# Reshaping a nanobody against a bacterial MGMT family protein

The target, a bacterial MGMT family protein: MSEKIAKKRPSKIAERGLSAKRGSPPESDSLYKRIYATVKKIPRGKVASYGQVARVAGLERHARMVGYALHALNEEDVERVPWQRVINAQGYISIRSNPMAAKIQRKLLEHEGIEFDHRDKVDFKKFGWKK

The starting nanobody, numbered sequentially along its chain: EVQLVESGGGVVQPGGSLRLSCAASGFPVSSYAMSWVRQAPGKGPEWVSSIFSSPSLIMYADSVKGRFTISRDNSKNTLYLQMNSLRPEDTALYYCAKDLTPGKEFVRSSQGTLVTVSS

Modelled complex:
Amino acid sequence: MSEKIAKKRPSKIAERGLSAKRGSPPESDSLYKRIYATVKKIPRGKVASYGQVARVAGLERHARMVGYALHALNEEDVERVPWQRVINAQGYISIRSNPMAAKIQRKLLEHEGIEFDHRDKVDFKKFGWKK
Amino acid sequence: EVQLVESGGGVVQPGGSLRLSCAASGFPVSSYAMSWVRQAPGKGPEWVSSIFSSPSLIMYADSVKGRFTISRDNSKNTLYLQMNSLRPEDTALYYCAKDLTPGKEFVRSSQGTLVTVSS
Repeated sequence: MSEKIAKKRPSKIAERGLSAKRGSPPESDSLYKRIYATVKKIPRGKVASYGQVARVAGLERHARMVGYALHALNEEDVERVPWQRVINAQGYISIRSNPMAAKIQRKLLEHEGIEFDHRDKVDFKKFGWKK
Repeated sequence: EVQLVESGGGVVQPGGSLRLSCAASGFPVSSYAMSWVRQAPGKGPEWVSSIFSSPSLIMYADSVKGRFTISRDNSKNTLYLQMNSLRPEDTALYYCAKDLTPGKEFVRSSQGTLVTVSS
């Protein structure tokens, strides 16, 4: 519409309210959805590193983006995306900003049959996703 | 508006039992992962137990497994924690939480209910 207006446009306040109400996705939402789709491919009982998820998602140089996407999981997706299956490349759970989520992650992985050694490390040779 | 109101705390002797309640409003407890969290004096918050909505899964911290039971009553929209064989180290402020997510630092949104276990 060439009418930039605002007409309709209703006031910026209305637009702002509508935008918040419609839950307009963040700019990175499509990249996050691609990361979530990749994480959903990790089989039950297997783990992947952040770098591996990034590579499989076509984001090879952006392993930090995987961490951001998992930290951005909302309440509706946190039970649908198996975020627990992503650990660091050294075999450790690395959610330090939320220590309670780290304990939940360990319990979810143990429920899937993942074993942690006495140093709380997962063996990628046994449990690593083969992608 | 989401609200969580805990009750049922009190003073008990070691070996005693308490049942905590968490009345929820603004959302159905059946649709979300719900957790109990406790915070002892001078300590950071500690995860106690979670009950997940899909698939239905119940998990406990090792320190309470076998002694505590999480449950919910969807008709009353209420989460419960049955605490048996209580020990002095269970002394804490207990509160419930809706969906502990990996990206959000825990922020208590309720007053909680105090459990004191002492002889």

All structures and outcomes here are computed rather than measured, so read every effect on binding as a prediction.

## Binder positions 33 and 105, and the CDR3 loop

The first mutant makes two swaps in the nanobody, A33->I and E105->Q, and scores above the starting design. A33 only grazes target E79, whereas the larger isoleucine rests against it. E105 scarcely reaches target S97, but glutamine, whose amide can donate a hydrogen bond, forms one with that residue's backbone. Either swap could account for the gain. Both are carried forward in the parent, the best design so far, on which each new mutant is built.

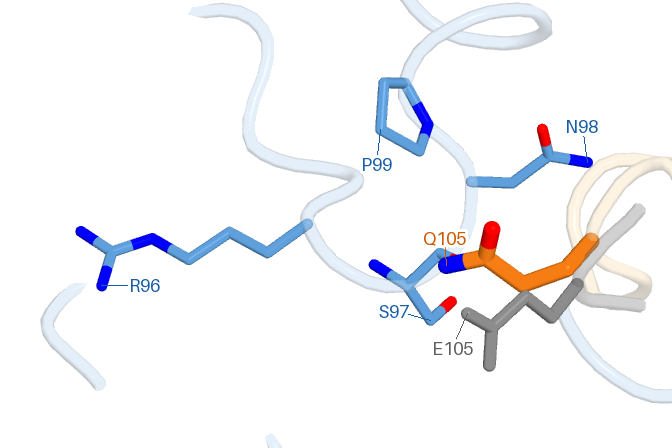
E105->Q beside target S97 and N98, with the old side chain in gray, the new one in orange and target residues in blue. The close-ups each come from a single predicted structure, whose polar contacts are dashed; the text goes by what most predictions agree on, which may be fewer bonds.

With T101->G and P102->V, the mutant scores far below the parent. Glycine gives up T101's contact with target V78 and its backbone hydrogen bond to target N98, although valine still meets target W83 as proline does. The binder shifts, gaining a hydrogen bond to target L73 while its L100 moves from target I104 to E75. Adding a glycine and removing a proline together probably loosens the loop.

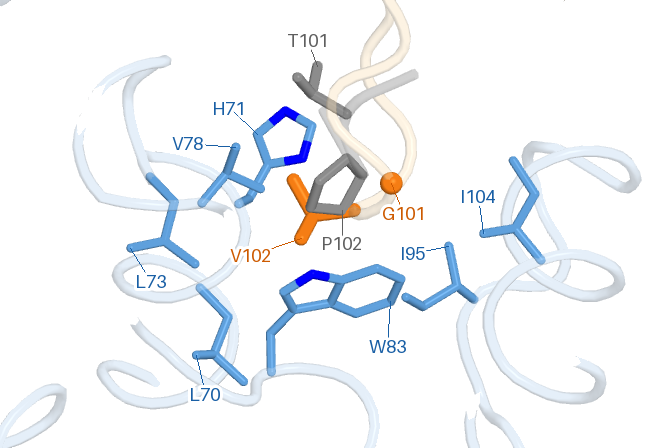
T101->G and P102->V, with target L73, V78, W83 and I104.

## Around target E79 and L108

Pairing F52->Y with M59->Q leaves the design level with the parent, and neither swap is kept. Tyrosine preserves the ring's contacts with target E79 and L108, so its extra hydroxyl seems tolerated. Glutamine stays against target K107 but loses methionine's contact with L108.

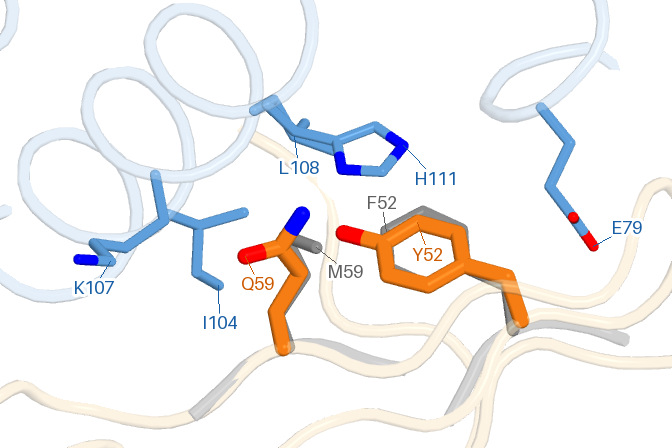
F52->Y and M59->Q, with target E79, K107 and L108.

S53->Y, made alone, scores far below the parent. Serine holds target E79 through both a side-chain and a backbone hydrogen bond, while tyrosine merely leans on it. The binder also loses the contacts of I33 with target E79, D99 with target E75 and T101 with target N98. The site appears to need a small polar residue, with little room for a ring.

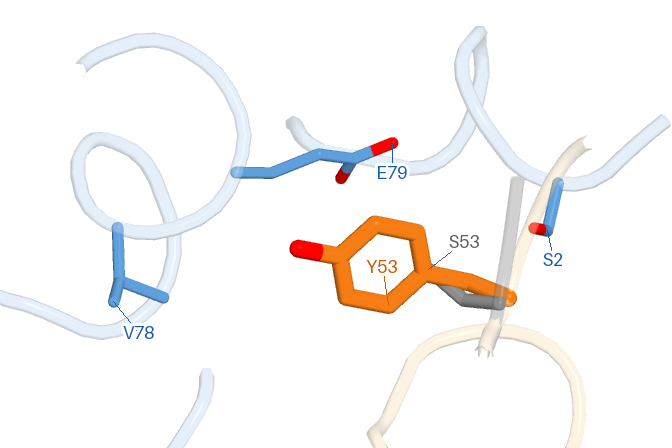
S53->Y near target V78 and E79, with the old binder laid onto the new pose.

The mutant carrying I33->R and Q105->E scores below the parent. Arginine lies against target E79, as isoleucine does, but forms no salt bridge despite its opposite charge. Glutamate loses the hydrogen bond to the backbone of target S97 and only brushes that residue and target S2 and I5. This mutant cannot show which swap is responsible.

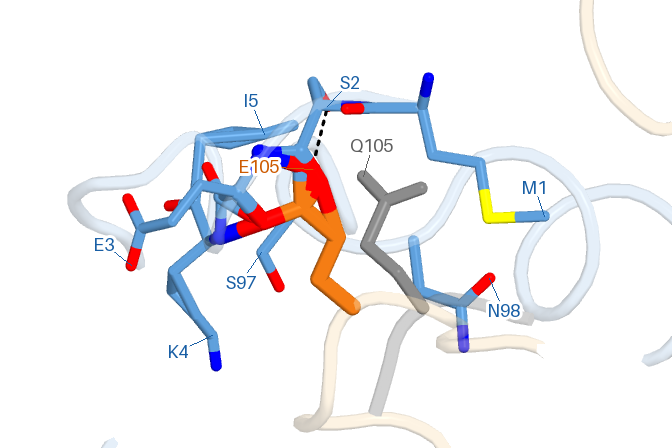
Q105->E, with target S2, I5, S97 and N98.

## Binder position 103 and target H71

Together, L100->I and G103->L score below the parent. Isoleucine keeps the contact with target I104. Where G103 hardly meets target H71, leucine settles against target L70 and H71 and adds a backbone hydrogen bond to H71. These added contacts do not explain the drop. Glycine may allow a loop shape that other residues strain.

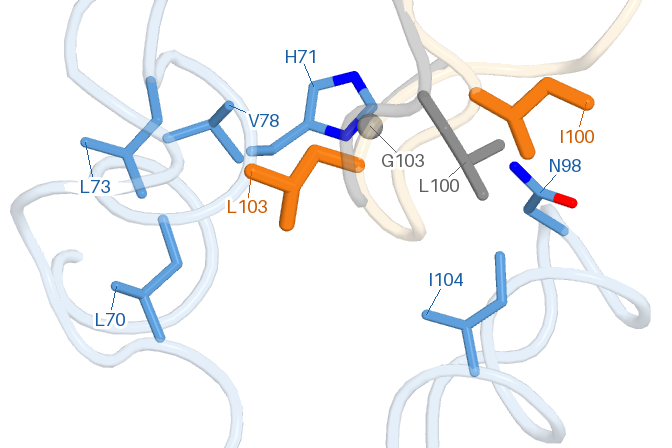
L100->I and G103->L, with target L70, H71 and I104.

Combining I33->L with G103->D puts the design far below the parent. Position 33 trades its packing against target E79 for a backbone hydrogen bond. Aspartate gains contact and a backbone hydrogen bond with target H71, but binder T101 loses its bond to target N98, which suggests that the loop is disturbed.

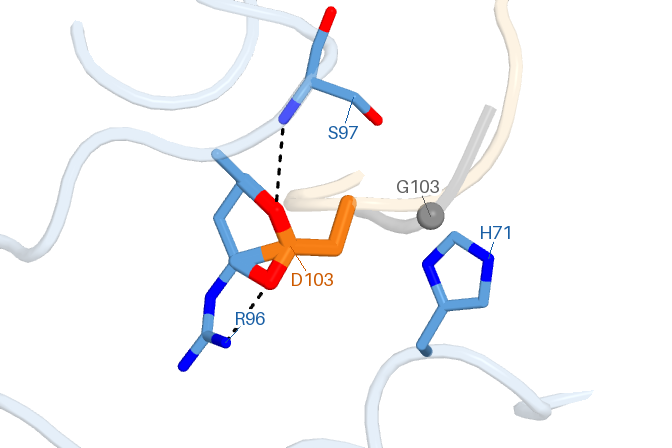
G103->D, with target H71, R96 and S97.

F52->L with G103->S also scores far below the parent. Leucine loses the phenylalanine's contact with target E79 and only skims target L108, while serine comes to rest on target H71. The missing ring is a plausible cause. All three replacements for G103 also occur in poorer designs, though each comes with a second swap, so the case for glycine is indirect.

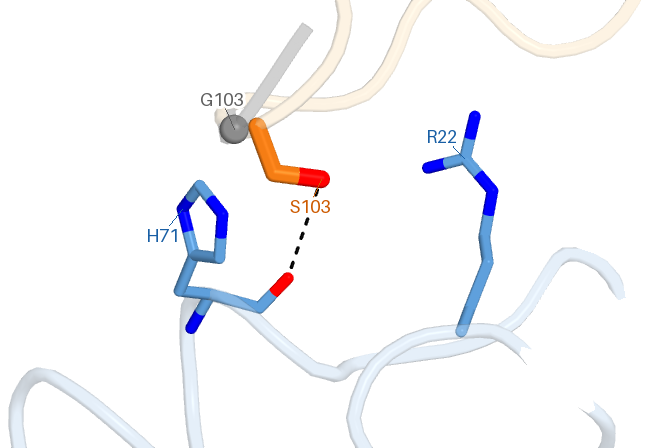
G103->S, with target H71 and R22.

## The hydrophobic patch at target W83 and I104

L100->F on its own scores above the parent. Leucine contacts only target I104, whereas phenylalanine reaches target V78, W83, A101 and I104. Its neighbors adjust: binder F106 gains target I104, and binder T101 moves to target E75, giving up V78 and the bond to N98. The broad ring probably fills a hydrophobic hollow that leucine leaves partly empty. This mutant becomes the parent.

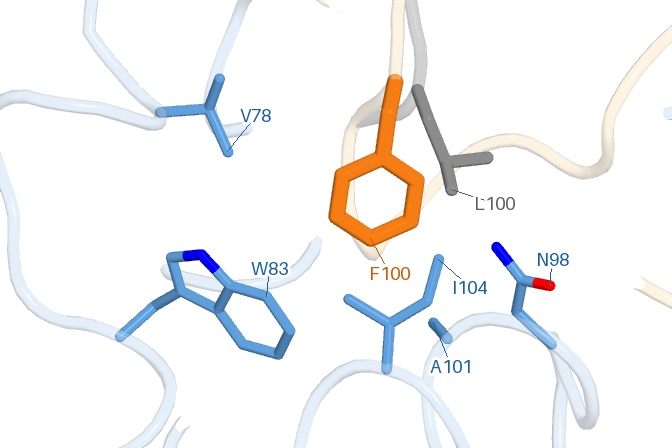
L100->F among target V78, W83, A101 and I104, with the old binder laid onto the new pose.

## The rim of the interface and target E79

A mutant with Q105->E and V107->K scores about the same as the new parent, which stays in place. Glutamate loses the hydrogen bond to target S97 and most of the contact with target N98. Binder position 107 has no lasting contact with the target as either valine or lysine. The S97 bond therefore seems to be worth little.

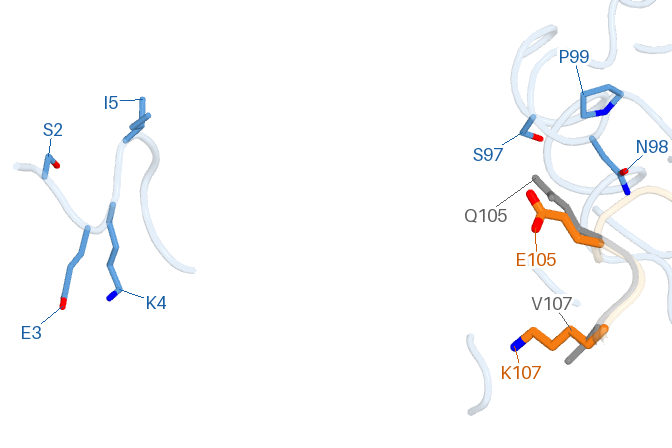
Q105->E and V107->K, with target S97, N98 and the stretch from S2 to I5.

P28->T scores on a par with the parent and is not kept. Neither residue makes a stable contact with the target, which fits the lack of an effect.

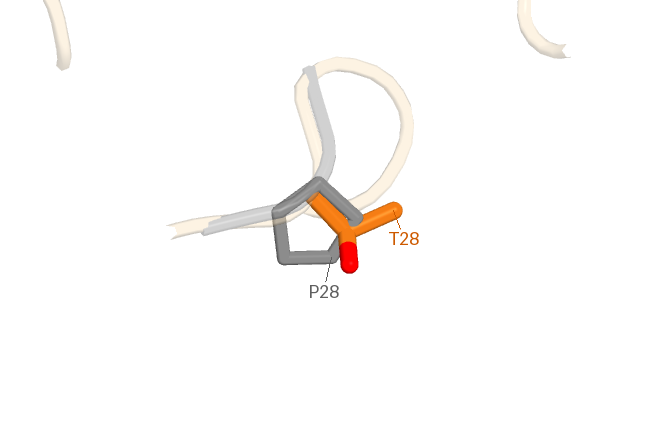
P28->T, with no target residue close enough to be drawn.

The single swap I33->K scores below the parent. Lysine stays against target E79 and adds a salt bridge to it. However, binder F52 loses its contact with that same glutamate, and binder S53 loses both hydrogen bonds to it. The new charge pair apparently displaces a more valuable network, so it pays to check what already holds a charged residue before offering it a partner.

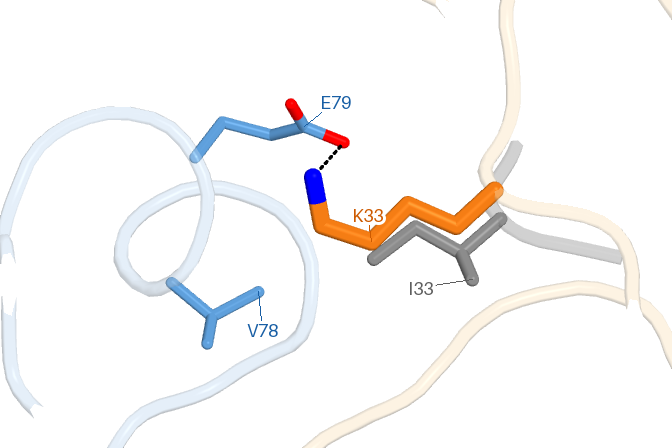
I33->K beside target V78 and E79.

With S54->D and V107->K, the design roughly ties with the parent, and neither swap is adopted. S54 makes two hydrogen bonds to target E79, while aspartate, which shares the glutamate's charge, hardly touches it. Binder position 107 again has no steady partner, and binder L57 picks up target L108. The bonds from S54 look more dispensable than those from S53.

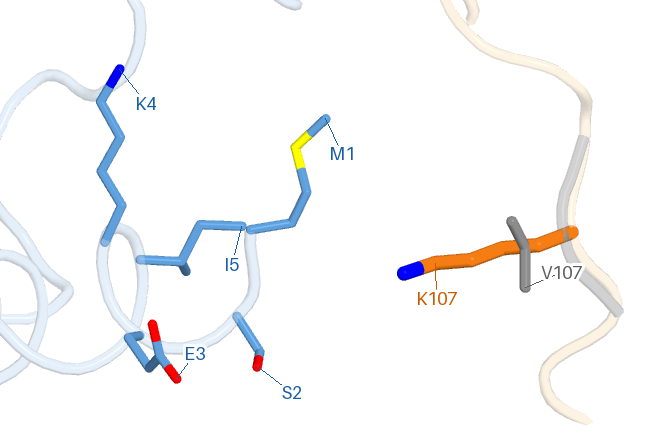
V107->K, with target residues M1 to I5.

## The binder's hydrophobic contacts

Swapping F100->N and T101->D gives a mutant that scores far below the parent. In the parent, F100 sits among target V78, W83, A101 and I104, and T101 lies against target N74 and E75. The mutant cannot be placed reliably on the target, so its contacts are unknown. Likely causes are a small polar amide facing the hydrophobic patch and a negative charge beside target E75.

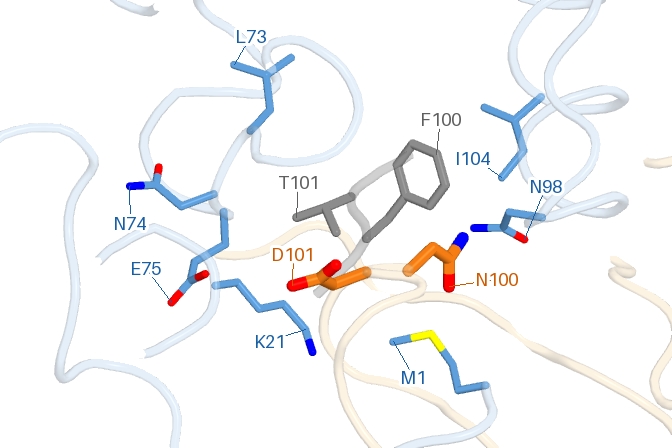
F100->N and T101->D laid onto the parent's pose, near target N74, E75 and I104.

I33->A combined with V107->G lands far below the parent. Alanine keeps only a faint contact with target E79, and binder F52 comes away from target L108, hinting that isoleucine helps position the ring. Binder position 107 has no stable target contact before or after, though glycine could destabilize the nanobody's own strand there.

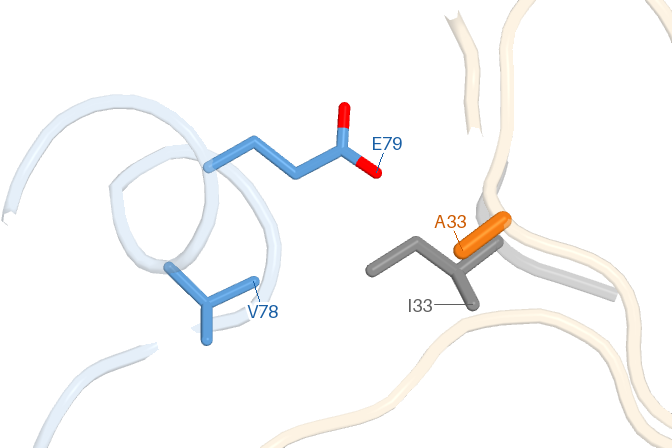
I33->A, with target V78 and E79.

## The edge at target S97

The pair Q105->E and V107->Q scores level with the parent and is set aside. Glutamate again gives up the hydrogen bond to target S97 and the close contact with N98, and position 107 still has no regular partner. This second tie suggests that the first mutant owes more to I33 than to Q105, although neither swap is tested alone.

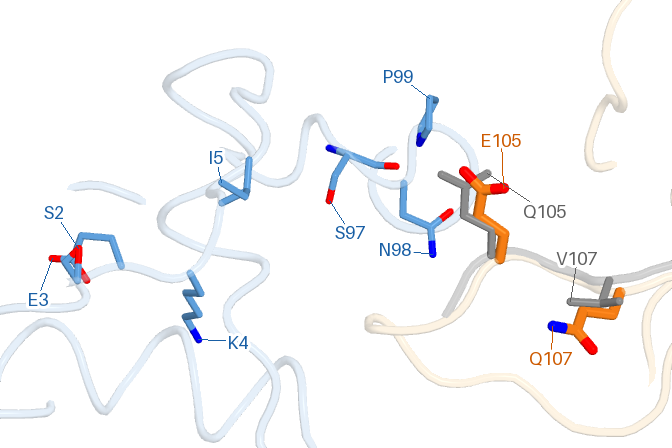
Q105->E and V107->Q, with target I5, S97 and N98.

## From target E79 to the helix bearing L108 and H111

When F52->K is paired with V107->M, the design scores far below the parent. Lysine replaces the ring's packing on target E79 and L108 with a salt bridge to E79, while methionine, like valine, makes no steady contact. Binder S53 loses both bonds to target E79 and F100 loses target V78, although T101 regains its bond to target N98. As at position 33, a lysine seems to win E79 at the expense of S53.

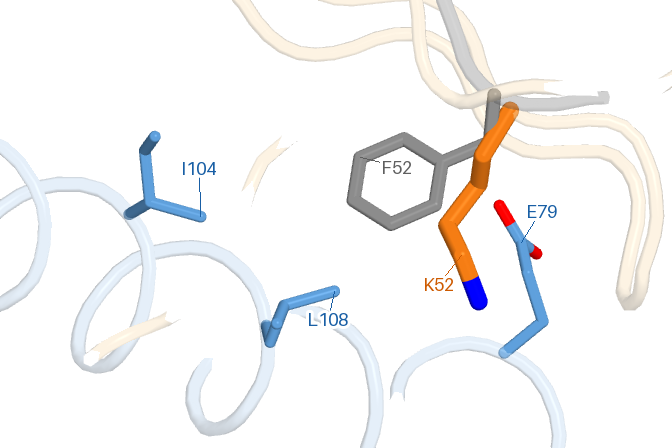
F52->K, with target E79, I104 and L108.

The mutant with L57->K and M59->V scores above the parent, and both swaps are kept. Lysine lies against target H111 as leucine does, and valine retains methionine's contacts with target K107 and L108. The binder shifts, bringing its D62 near the like-charged target E110 and taking F100 off target V78. These contacts do not explain the gain. Lysine may suit an exposed edge, and valine has less flexibility to lose on binding, but neither can be credited separately.

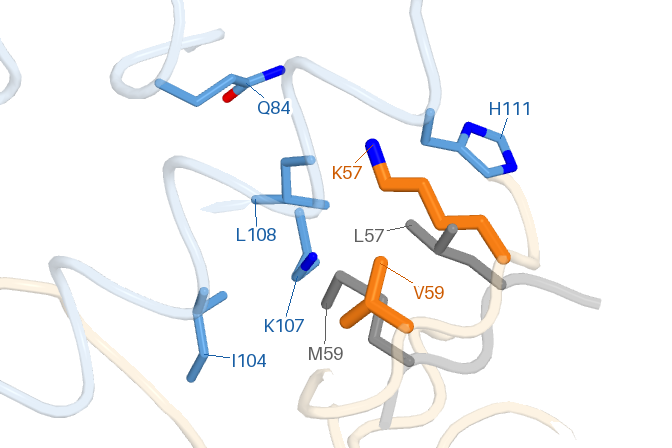
L57->K and M59->V, with target K107, L108 and H111.

## The whole interface

This last mutant is the best design overall. It carries A33->I, L57->K, M59->V, L100->F and E105->Q, scores far above the starting nanobody, and has a confidently predicted interface.

Its sequence is: EVQLVESGGGVVQPGGSLRLSCAASGFPVSSYIMSWVRQAPGKGPEWVSSIFSSPSKIVYADSVKGRFTISRDNSKNTLYLQMNSLRPEDTALYYCAKDFTPGKQFVRSSQGTLVTVSS

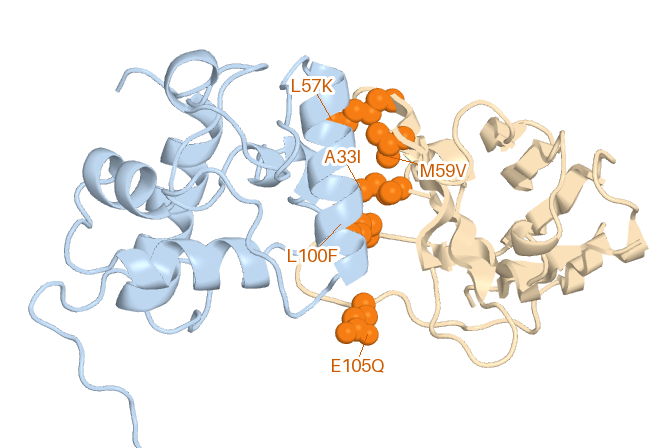
The final complex, with the target in pale blue, the binder in pale orange and the side chains that differ from the start as orange spheres.

The predictions favor a binder that covers the target's hydrophobic surface. The clearest gain comes from an aromatic ring at binder position 100, against target W83, A101 and I104. Binder V37, P45, W47 and F106 gather around target M100, though no mutant tests them. Along the same target helix, K57 and V59 are favored as a pair.

Around target E79, the models prefer packing and neutral hydrogen bonds: isoleucine at binder position 33, phenylalanine or tyrosine at 52, and a small serine at 53. In CDR3 they favor keeping T101, P102 and G103, on evidence from paired swaps. Binder positions 28, 54, 105 and 107 appear to tolerate at least some change.

The predictions argue against lysine at 33 or 52, bulk at 53, and a polar, acidic pair at 100 and 101. On this target, an added salt bridge is a poor trade when it breaks up the hydrogen bonds and packing already in place.